# Substitutions in a minibinder against Oligoflexus YhbY

The starting design was an 82-residue minibinder that set its first strand along a strand of the target, the ribosome assembly RNA-binding protein YhbY from Oligoflexus.

Target sequence: MKKLTSRQIKYLRGQAHHLNPVVIVGQYGVTEAVLREVETTLNFHELIKVQIRCDDQMEMRDMMDRLTDGVKATLVQVIGHKAVLYRPSAEKKIRIPV

Starting design: MSIEELEERAAELAEEYADKYDVDIAYAISFPPGDPESGEVEVVLLRITEDNKLRELRSRRVSLEEALEVAREFIEAYARSQ

The predicted pose of the binder on its target:
């Protein structure tokens, strides 16, 4: 996975501002099924917002770690229970600045 | 105000202060539950490391109605320190 510069992360954060969550991680946590869903969604959209429904802060942070590691995506932003993930596809649908 | 509304307003503040102070460093802010009897939440400022890890920088337990202003305080202080 290619590391993004701070400018690239700032750009992606701005692009994500208006996104609605497209995947919700519920009471069963970051399961294999959740990982497959997030993987497919990243391949299609490259930049997505995921909502994690978990009241415990440490558990929520663990779920975010498992999610980003499992799908090998960059964690662009976290506001509350919503995390923004980025992973370019072979099509490179999102053009990020240099 | 609801937690979702708080999150939306906090996202707007984070973007506003990132632009104002030209902050390039990724950071996160979250609002885990606090004491349910008092209706409190916790405002937590975290750094997102290059390894995609969250490192807590500071936190404060406050009422839900105070949470947005405390979030603004955390974000502004962090942005100014960069």
């Amino acid at each position: 996975m290619k590391k993004l510069t701070s400018r690239q992360i700032k750009y992606l954060r701005g692009q994500a501002h208006h996104l609605n969550p497209v995947v919700i991680v519920g009471q069963y946590g970051v399961t294999e099924a959740v990982l497959r869903e997030v993987e497919t969604t990243l391949n299609f959209h490259e930049l997505i917002k995921v909502q994690i429904r978990c009241d415990d802060q440490m558990e929520m942070r663990d779920m975010m770690d498992r999610l980003t590691d499992g799908v090998k995506a960059t964690l662009v932003q976290v506001i509350g229970h919503k995390a923004v993930l980025y992973r370019p596809s072979a099509e490179k649908k999102i053009r990020i600045p240099v | 105000m609801s937690i979702e509304e708080l999150e939306e307003r906090a996202a707007e503040l984070a973007e506003e202060y990132a632009d104002k102070y030209d902050v390039d460093i990724a950071y996160a802010i979250s609002f885990p539950p606090g004491d349910p009897e008092s209706g409190e939440v916790e405002v937590v400022l975290l750094r997102i490391t290059e390894d995609n890890k969250l490192r807590e920088l500071r936190s404060r337990r406050v009422s839900l109605e105070e949470a947005l202003e405390v979030a603004r305080e955390f974000i502004e202080a962090y942005a100014r320190s960069q």

Binder I29 formed backbone hydrogen bonds with target V78 and G80, while the binder's first helix lay over target I79, G80 and H81. Its second and third strands covered target R61, L75 and Q77, with salt bridges around the rim. Every structure here was predicted, and every binding outcome was inferred from those predictions rather than measured. Each variant was built on and compared with the baseline, the best design up to that point.

## E7V + N52Q

Binder E7, in the first helix, touched target G80 and hydrogen-bonded to H81. N52, in the third strand, hydrogen-bonded to the backbone of target A73 and L75. Changing them to valine and glutamine was predicted to weaken binding. The variant could not be placed reliably on the target, so neither its contacts nor the responsible substitution could be identified.

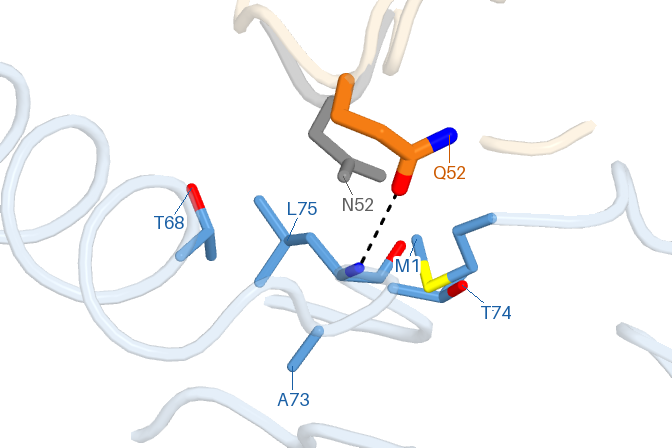
N52Q beside target A73, T74 and L75, with the old side chain gray, the new one orange and target residues blue. These views use one predicted model apiece and draw its polar contacts as dashes; the discussion ignores those that don't recur across predictions.

## E4M + L54D

Binder E4, in the first helix, had no consistent partner, whereas L54, in the third strand, rested against target R61 and L75. This pair was predicted to weaken binding greatly. No dependable pose emerged, but placing a charged aspartate beside the target's nonpolar L75 was a plausible cost.

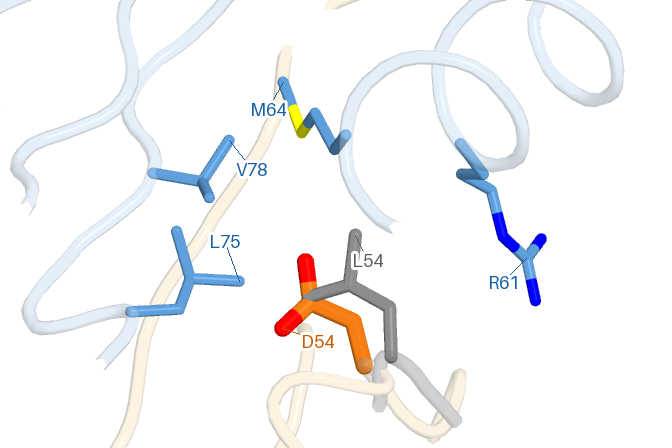
L54D laid onto the earlier design's pose, with target R61, M64, L75 and V78.

## L46W

In the binder's second strand, L46 lay against target R61. Tryptophan here was predicted to strengthen binding, and the variant became the baseline. W46 reached target M60 and V78, suggesting that the broad ring covered a hydrophobic patch that leucine had missed. Binder E42 and N52 also gained hydrogen bonds to target Q57 and T68, respectively, while L54 lost contact with target R61.

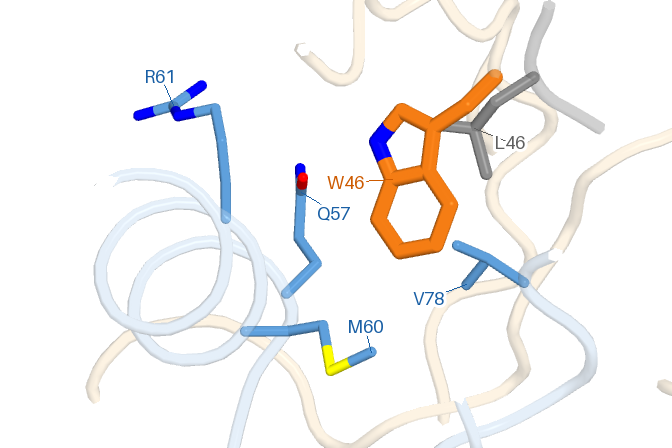
L46W with target Q57, M60, R61 and V78.

## E7A + L54V

Both substitutions shortened binder side chains: E7 touched target G80, and L54 now sat among target M64, L75 and V78. Predicted binding weakened. A7 met target I79, and V54 touched target R61 and M64 but neither L75 nor V78. Valine may have been too short to span the patch, although its effect was not separated from that of E7A.

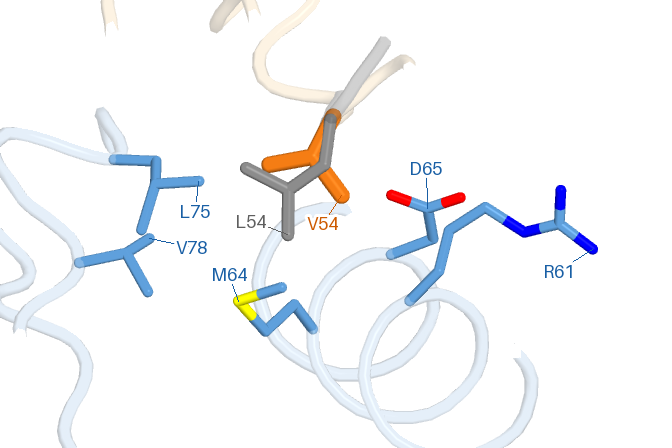
L54V with target R61, M64, L75 and V78.

## L54Y

Tyrosine alone replaced the binder leucine that contacted target M64, L75 and V78. The result was a large predicted weakening of binding, with no trustworthy pose. Tyrosine's rigid ring and polar hydroxyl probably fitted poorly in a nonpolar space that suited leucine.

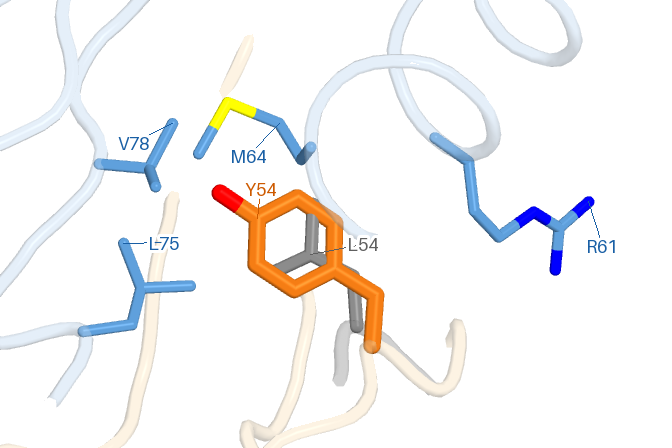
L54Y near target R61, M64, L75 and V78.

## E7Y + V44T

Binder E7 lay against target G80, and V44, in the second strand, against target Q57. Together, the substitutions were predicted to weaken binding. Y7 kept the G80 contact and hydrogen-bonded to target H81. Target Q57 gained hydrogen bonds to binder T44 and S30 but lost its bond to E42. Such polar contacts must compete with water and may have offered little net benefit.

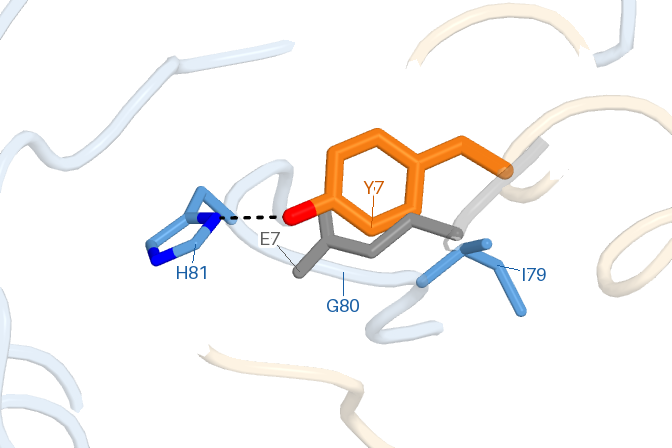
E7Y with target I79, G80 and H81.

## A28Y + E56A

Binder A28, in the first strand, made no lasting contact, while E56, in the third, hydrogen-bonded to target Q57. Binding was predicted to weaken with this pair. Y28 spread across target Q57, M60, V78 and G80, but A56 had no stable partner. The lost hydrogen bond, or crowding where binder W46 already sat, may have outweighed the added packing.

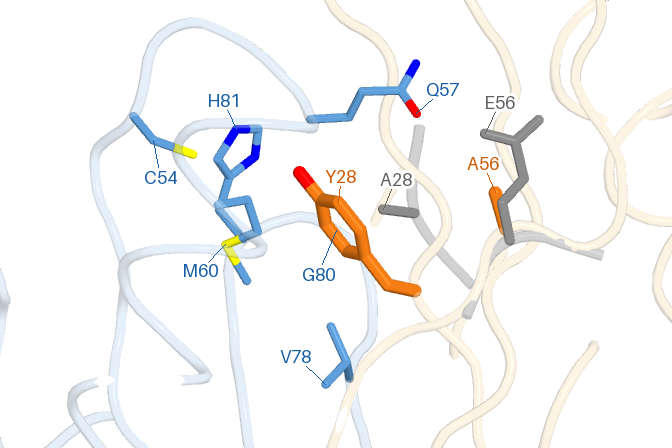
A28Y + E56A, with the old binder laid onto the new pose, near target Q57, M60, V78 and G80.

## E7K + E42K

This variant reversed the charges of binder E7, next to target G80, and second-strand E42, which hydrogen-bonded to target Q57. It was predicted to weaken binding. K7 formed a hydrogen bond with target H81, but K42 only grazed Q57, and binder N52 lost its hold on target T68. Either loss could have contributed.

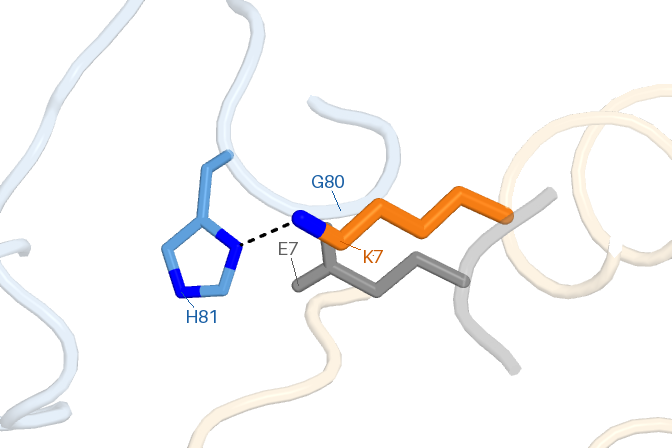
E7K with target G80 and H81.

## A26H + S30F

Two small residues in the binder's first strand were enlarged: A26, which had no regular contact, and S30, which just brushed target H81. The pair was predicted to strengthen binding and was carried forward with L46W. H26 lay against target Q77 and V78 and hydrogen-bonded to the V78 backbone, while F30 covered target D56, Q57, M60 and H81. The rings probably buried more surface at both ends of the strand pairing, though neither was introduced alone.

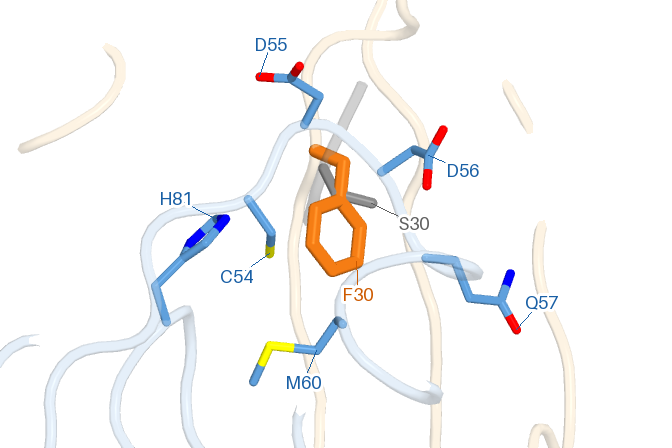
S30F with target D56, Q57, M60 and H81.

## Y27F

In this baseline, binder Y27 made the backbone hydrogen bonds to target V78 and G80 and leaned on I79. Removing its hydroxyl was predicted to strengthen binding, so F27 was kept. The contacts were unchanged and did not explain the gain, although a less polar ring may have suited the neighbouring isoleucine.

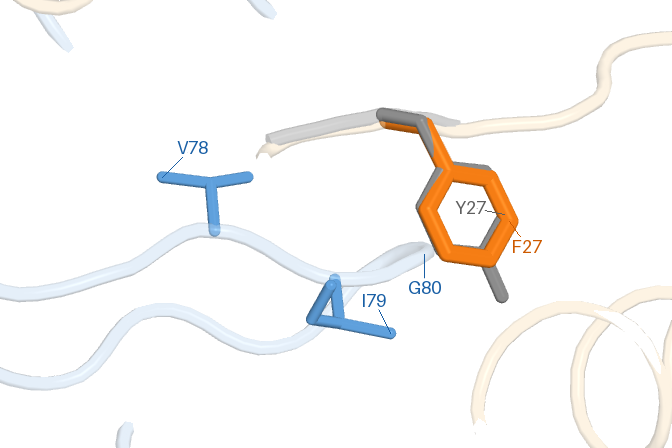
Y27F with target V78, I79 and G80.

## K53R

Binder K53, in the third strand, touched D65 and formed a salt bridge with D69 on a target helix. Arginine left predicted binding essentially unchanged, and the baseline stood. R53 bridged both aspartates, but binder N52 lost its contacts with target T68, perhaps offsetting any benefit.

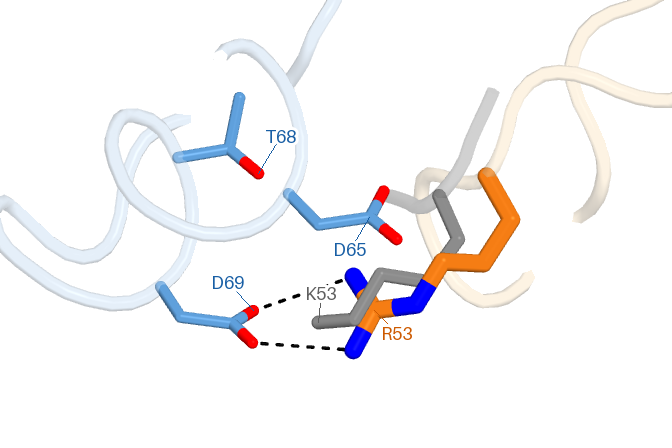
K53R with target D65, T68 and D69.

## F30I + E42Q

Binder F30 covered target D56, Q57, M60 and H81, whereas E42 now only skimmed Q57. Replacing both was predicted to weaken binding. Q42 settled against target Q57, but I30 reached only D56 and Q57, and binder E56 lost its hydrogen bond to Q57. Losing the ring's reach to target M60 and H81 was a likely contributor.

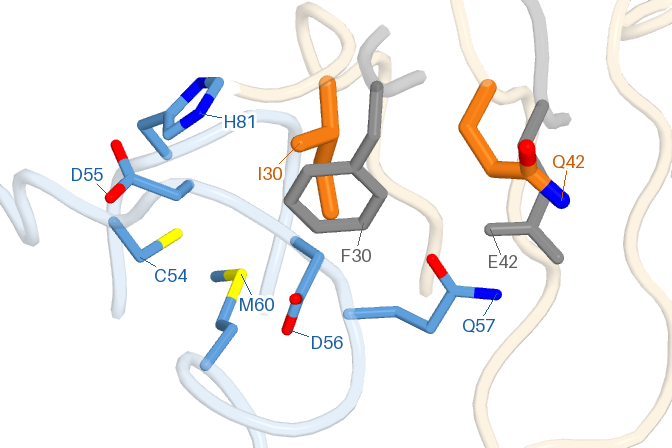
F30I + E42Q with target D56, Q57, M60 and H81.

## R55K

In the binder's third strand, R55 formed a salt bridge with target D65 while lying against the like-charged target R61. Lysine made no appreciable difference to predicted binding. K55 held no persistent contact, so an attraction and a repulsion may have disappeared together.

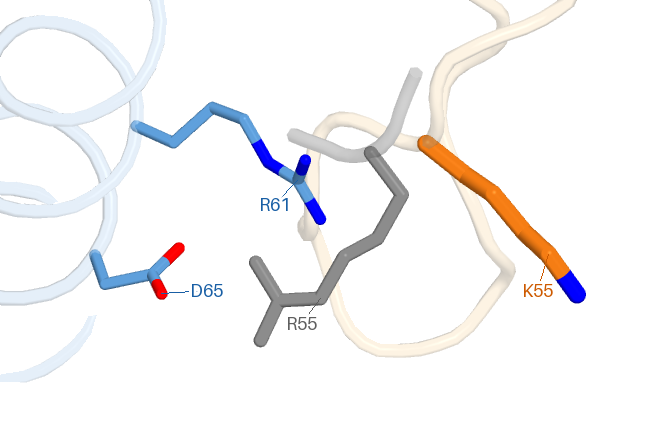
R55K with target R61 and D65.

## I29L + K53R

Binder I29, in the first strand, had only marginal contact with target H81, and K53 engaged target D65 and D69. This combination was predicted to strengthen binding, and both substitutions entered the baseline. L29 made a backbone hydrogen bond to target H81, and R53 again bridged both aspartates. Binder A14 and E15 also came to rest on target I79. Because K53R alone had been neutral, the gain probably depended on I29L, by itself or together with the arginine.

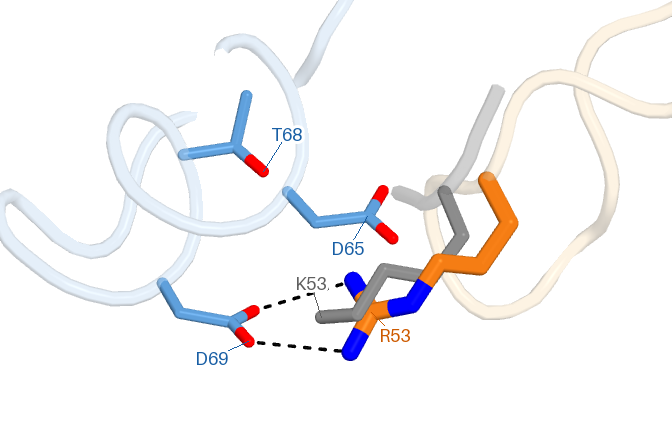
K53R beside target D65, T68 and D69.

## D19N + H26Y

Binder D19, in the first helix, scarcely reached target H17, while H26 touched target Q77 and hydrogen-bonded to the V78 backbone. Predicted binding weakened sharply with these substitutions. N19 merely brushed target K10. Y26 hydrogen-bonded to target R13 and the V76 backbone instead of V78, and binder A14 and E15 left target I79. The longer ring may have displaced the helix, but a cost from neutralizing D19 could not be excluded.

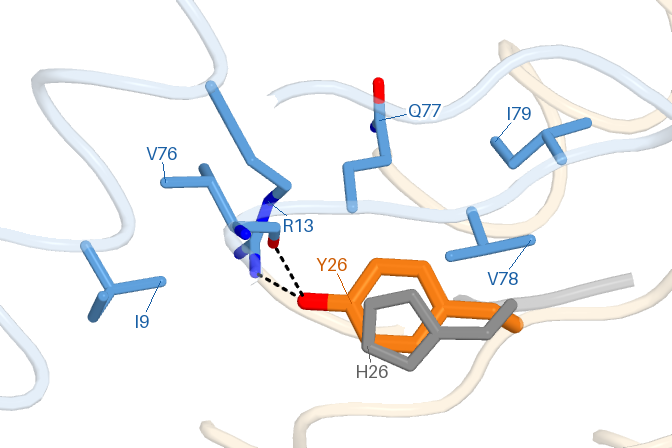
H26Y with target R13, V76, Q77 and V78.

## D22F + E42K

From a binder loop, D22 formed salt bridges with target K10 and R13, while E42 lay at the fringe of target Q57. The pair was predicted to weaken binding severely. F22 touched target S6 and K10 but could form no salt bridges, and K42 stayed peripheral. The binder's helix contacts with target I79 and its L29 hydrogen bond to target H81 also disappeared. Lost charge pairing with the basic target helix seemed the likeliest cause, though D22F was not tested alone.

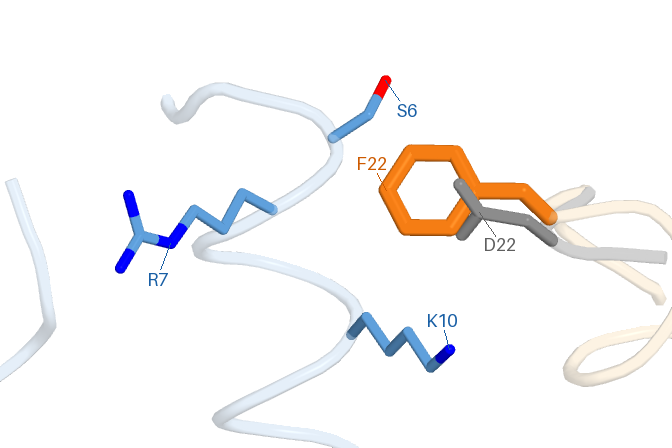
D22F, with the old binder laid onto the new pose, near target S6, R7 and K10.

## F30I + E42Y

Binder F30 now spanned target D55, D56, Q57, M60 and H81, and E42 still made only glancing contact with Q57. These substitutions were predicted to weaken binding markedly. Y42 rested on target Q57, but I30 again kept only D56 and Q57, and binder L29 and W46 lost their hydrogen bonds to the target. Both variants containing F30I had thus fared worse, which suggested a need for the ring, although both also changed E42.

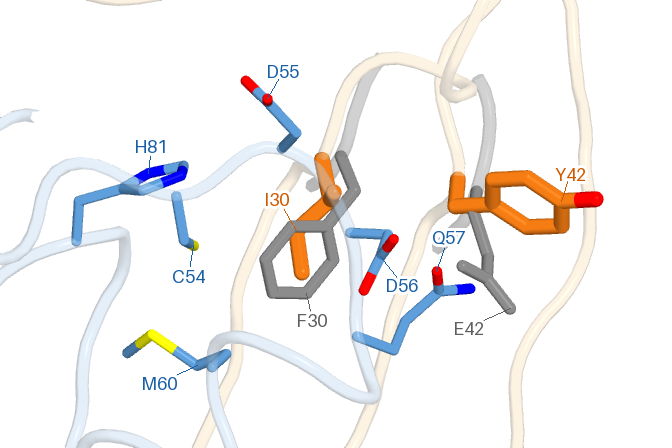
F30I + E42Y with target D55, D56, Q57, M60 and H81.

## A26H + Y27F + I29L + S30F + L46W + K53R

The best design was the baseline reached with I29L + K53R. Together, its six substitutions were predicted to strengthen binding greatly over the start, and its interface was modelled with confidence.

Final design: MSIEELEERAAELAEEYADKYDVDIHFALFFPPGDPESGEVEVVLWRITEDNRLRELRSRRVSLEEALEVAREFIEAYARSQ

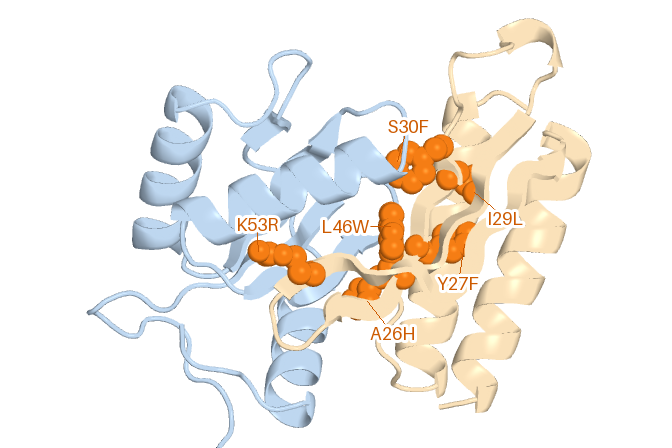
The final complex, with the target pale blue, the binder pale orange and side chains that differ from the start as orange spheres.

The predictions favored a binder that paired its backbone with target V78 and G80 and surrounded that pairing with well-fitted side chains. In the binder's first strand, this meant histidine at 26 to bond with the target backbone, phenylalanine rather than tyrosine at 27, leucine at 29, and phenylalanine at 30 to reach target M60 and H81. Alongside them, tryptophan at 46 and leucine at 54 covered the hydrophobic surface formed by target M60, M64, L75 and V78.

At the rim, the favored design had an acid at binder position 22 facing target K10 and R13, and a base at 53 facing target D65 and D69. It also kept hydrogen bonds from binder N52 to the target backbone and from E56 to target Q57.

The clearest thing to avoid was tyrosine at binder position 54. Paired substitutions also argued, less directly, against a shorter or charged residue at 54, tyrosine at 26 or 28, loss of the ring at 30, and replacement of the acids at 7, 22 or 42. Extra contacts alone did not ensure stronger predicted binding, which appeared to depend on matching each side chain's size and polarity to the target surface opposite it.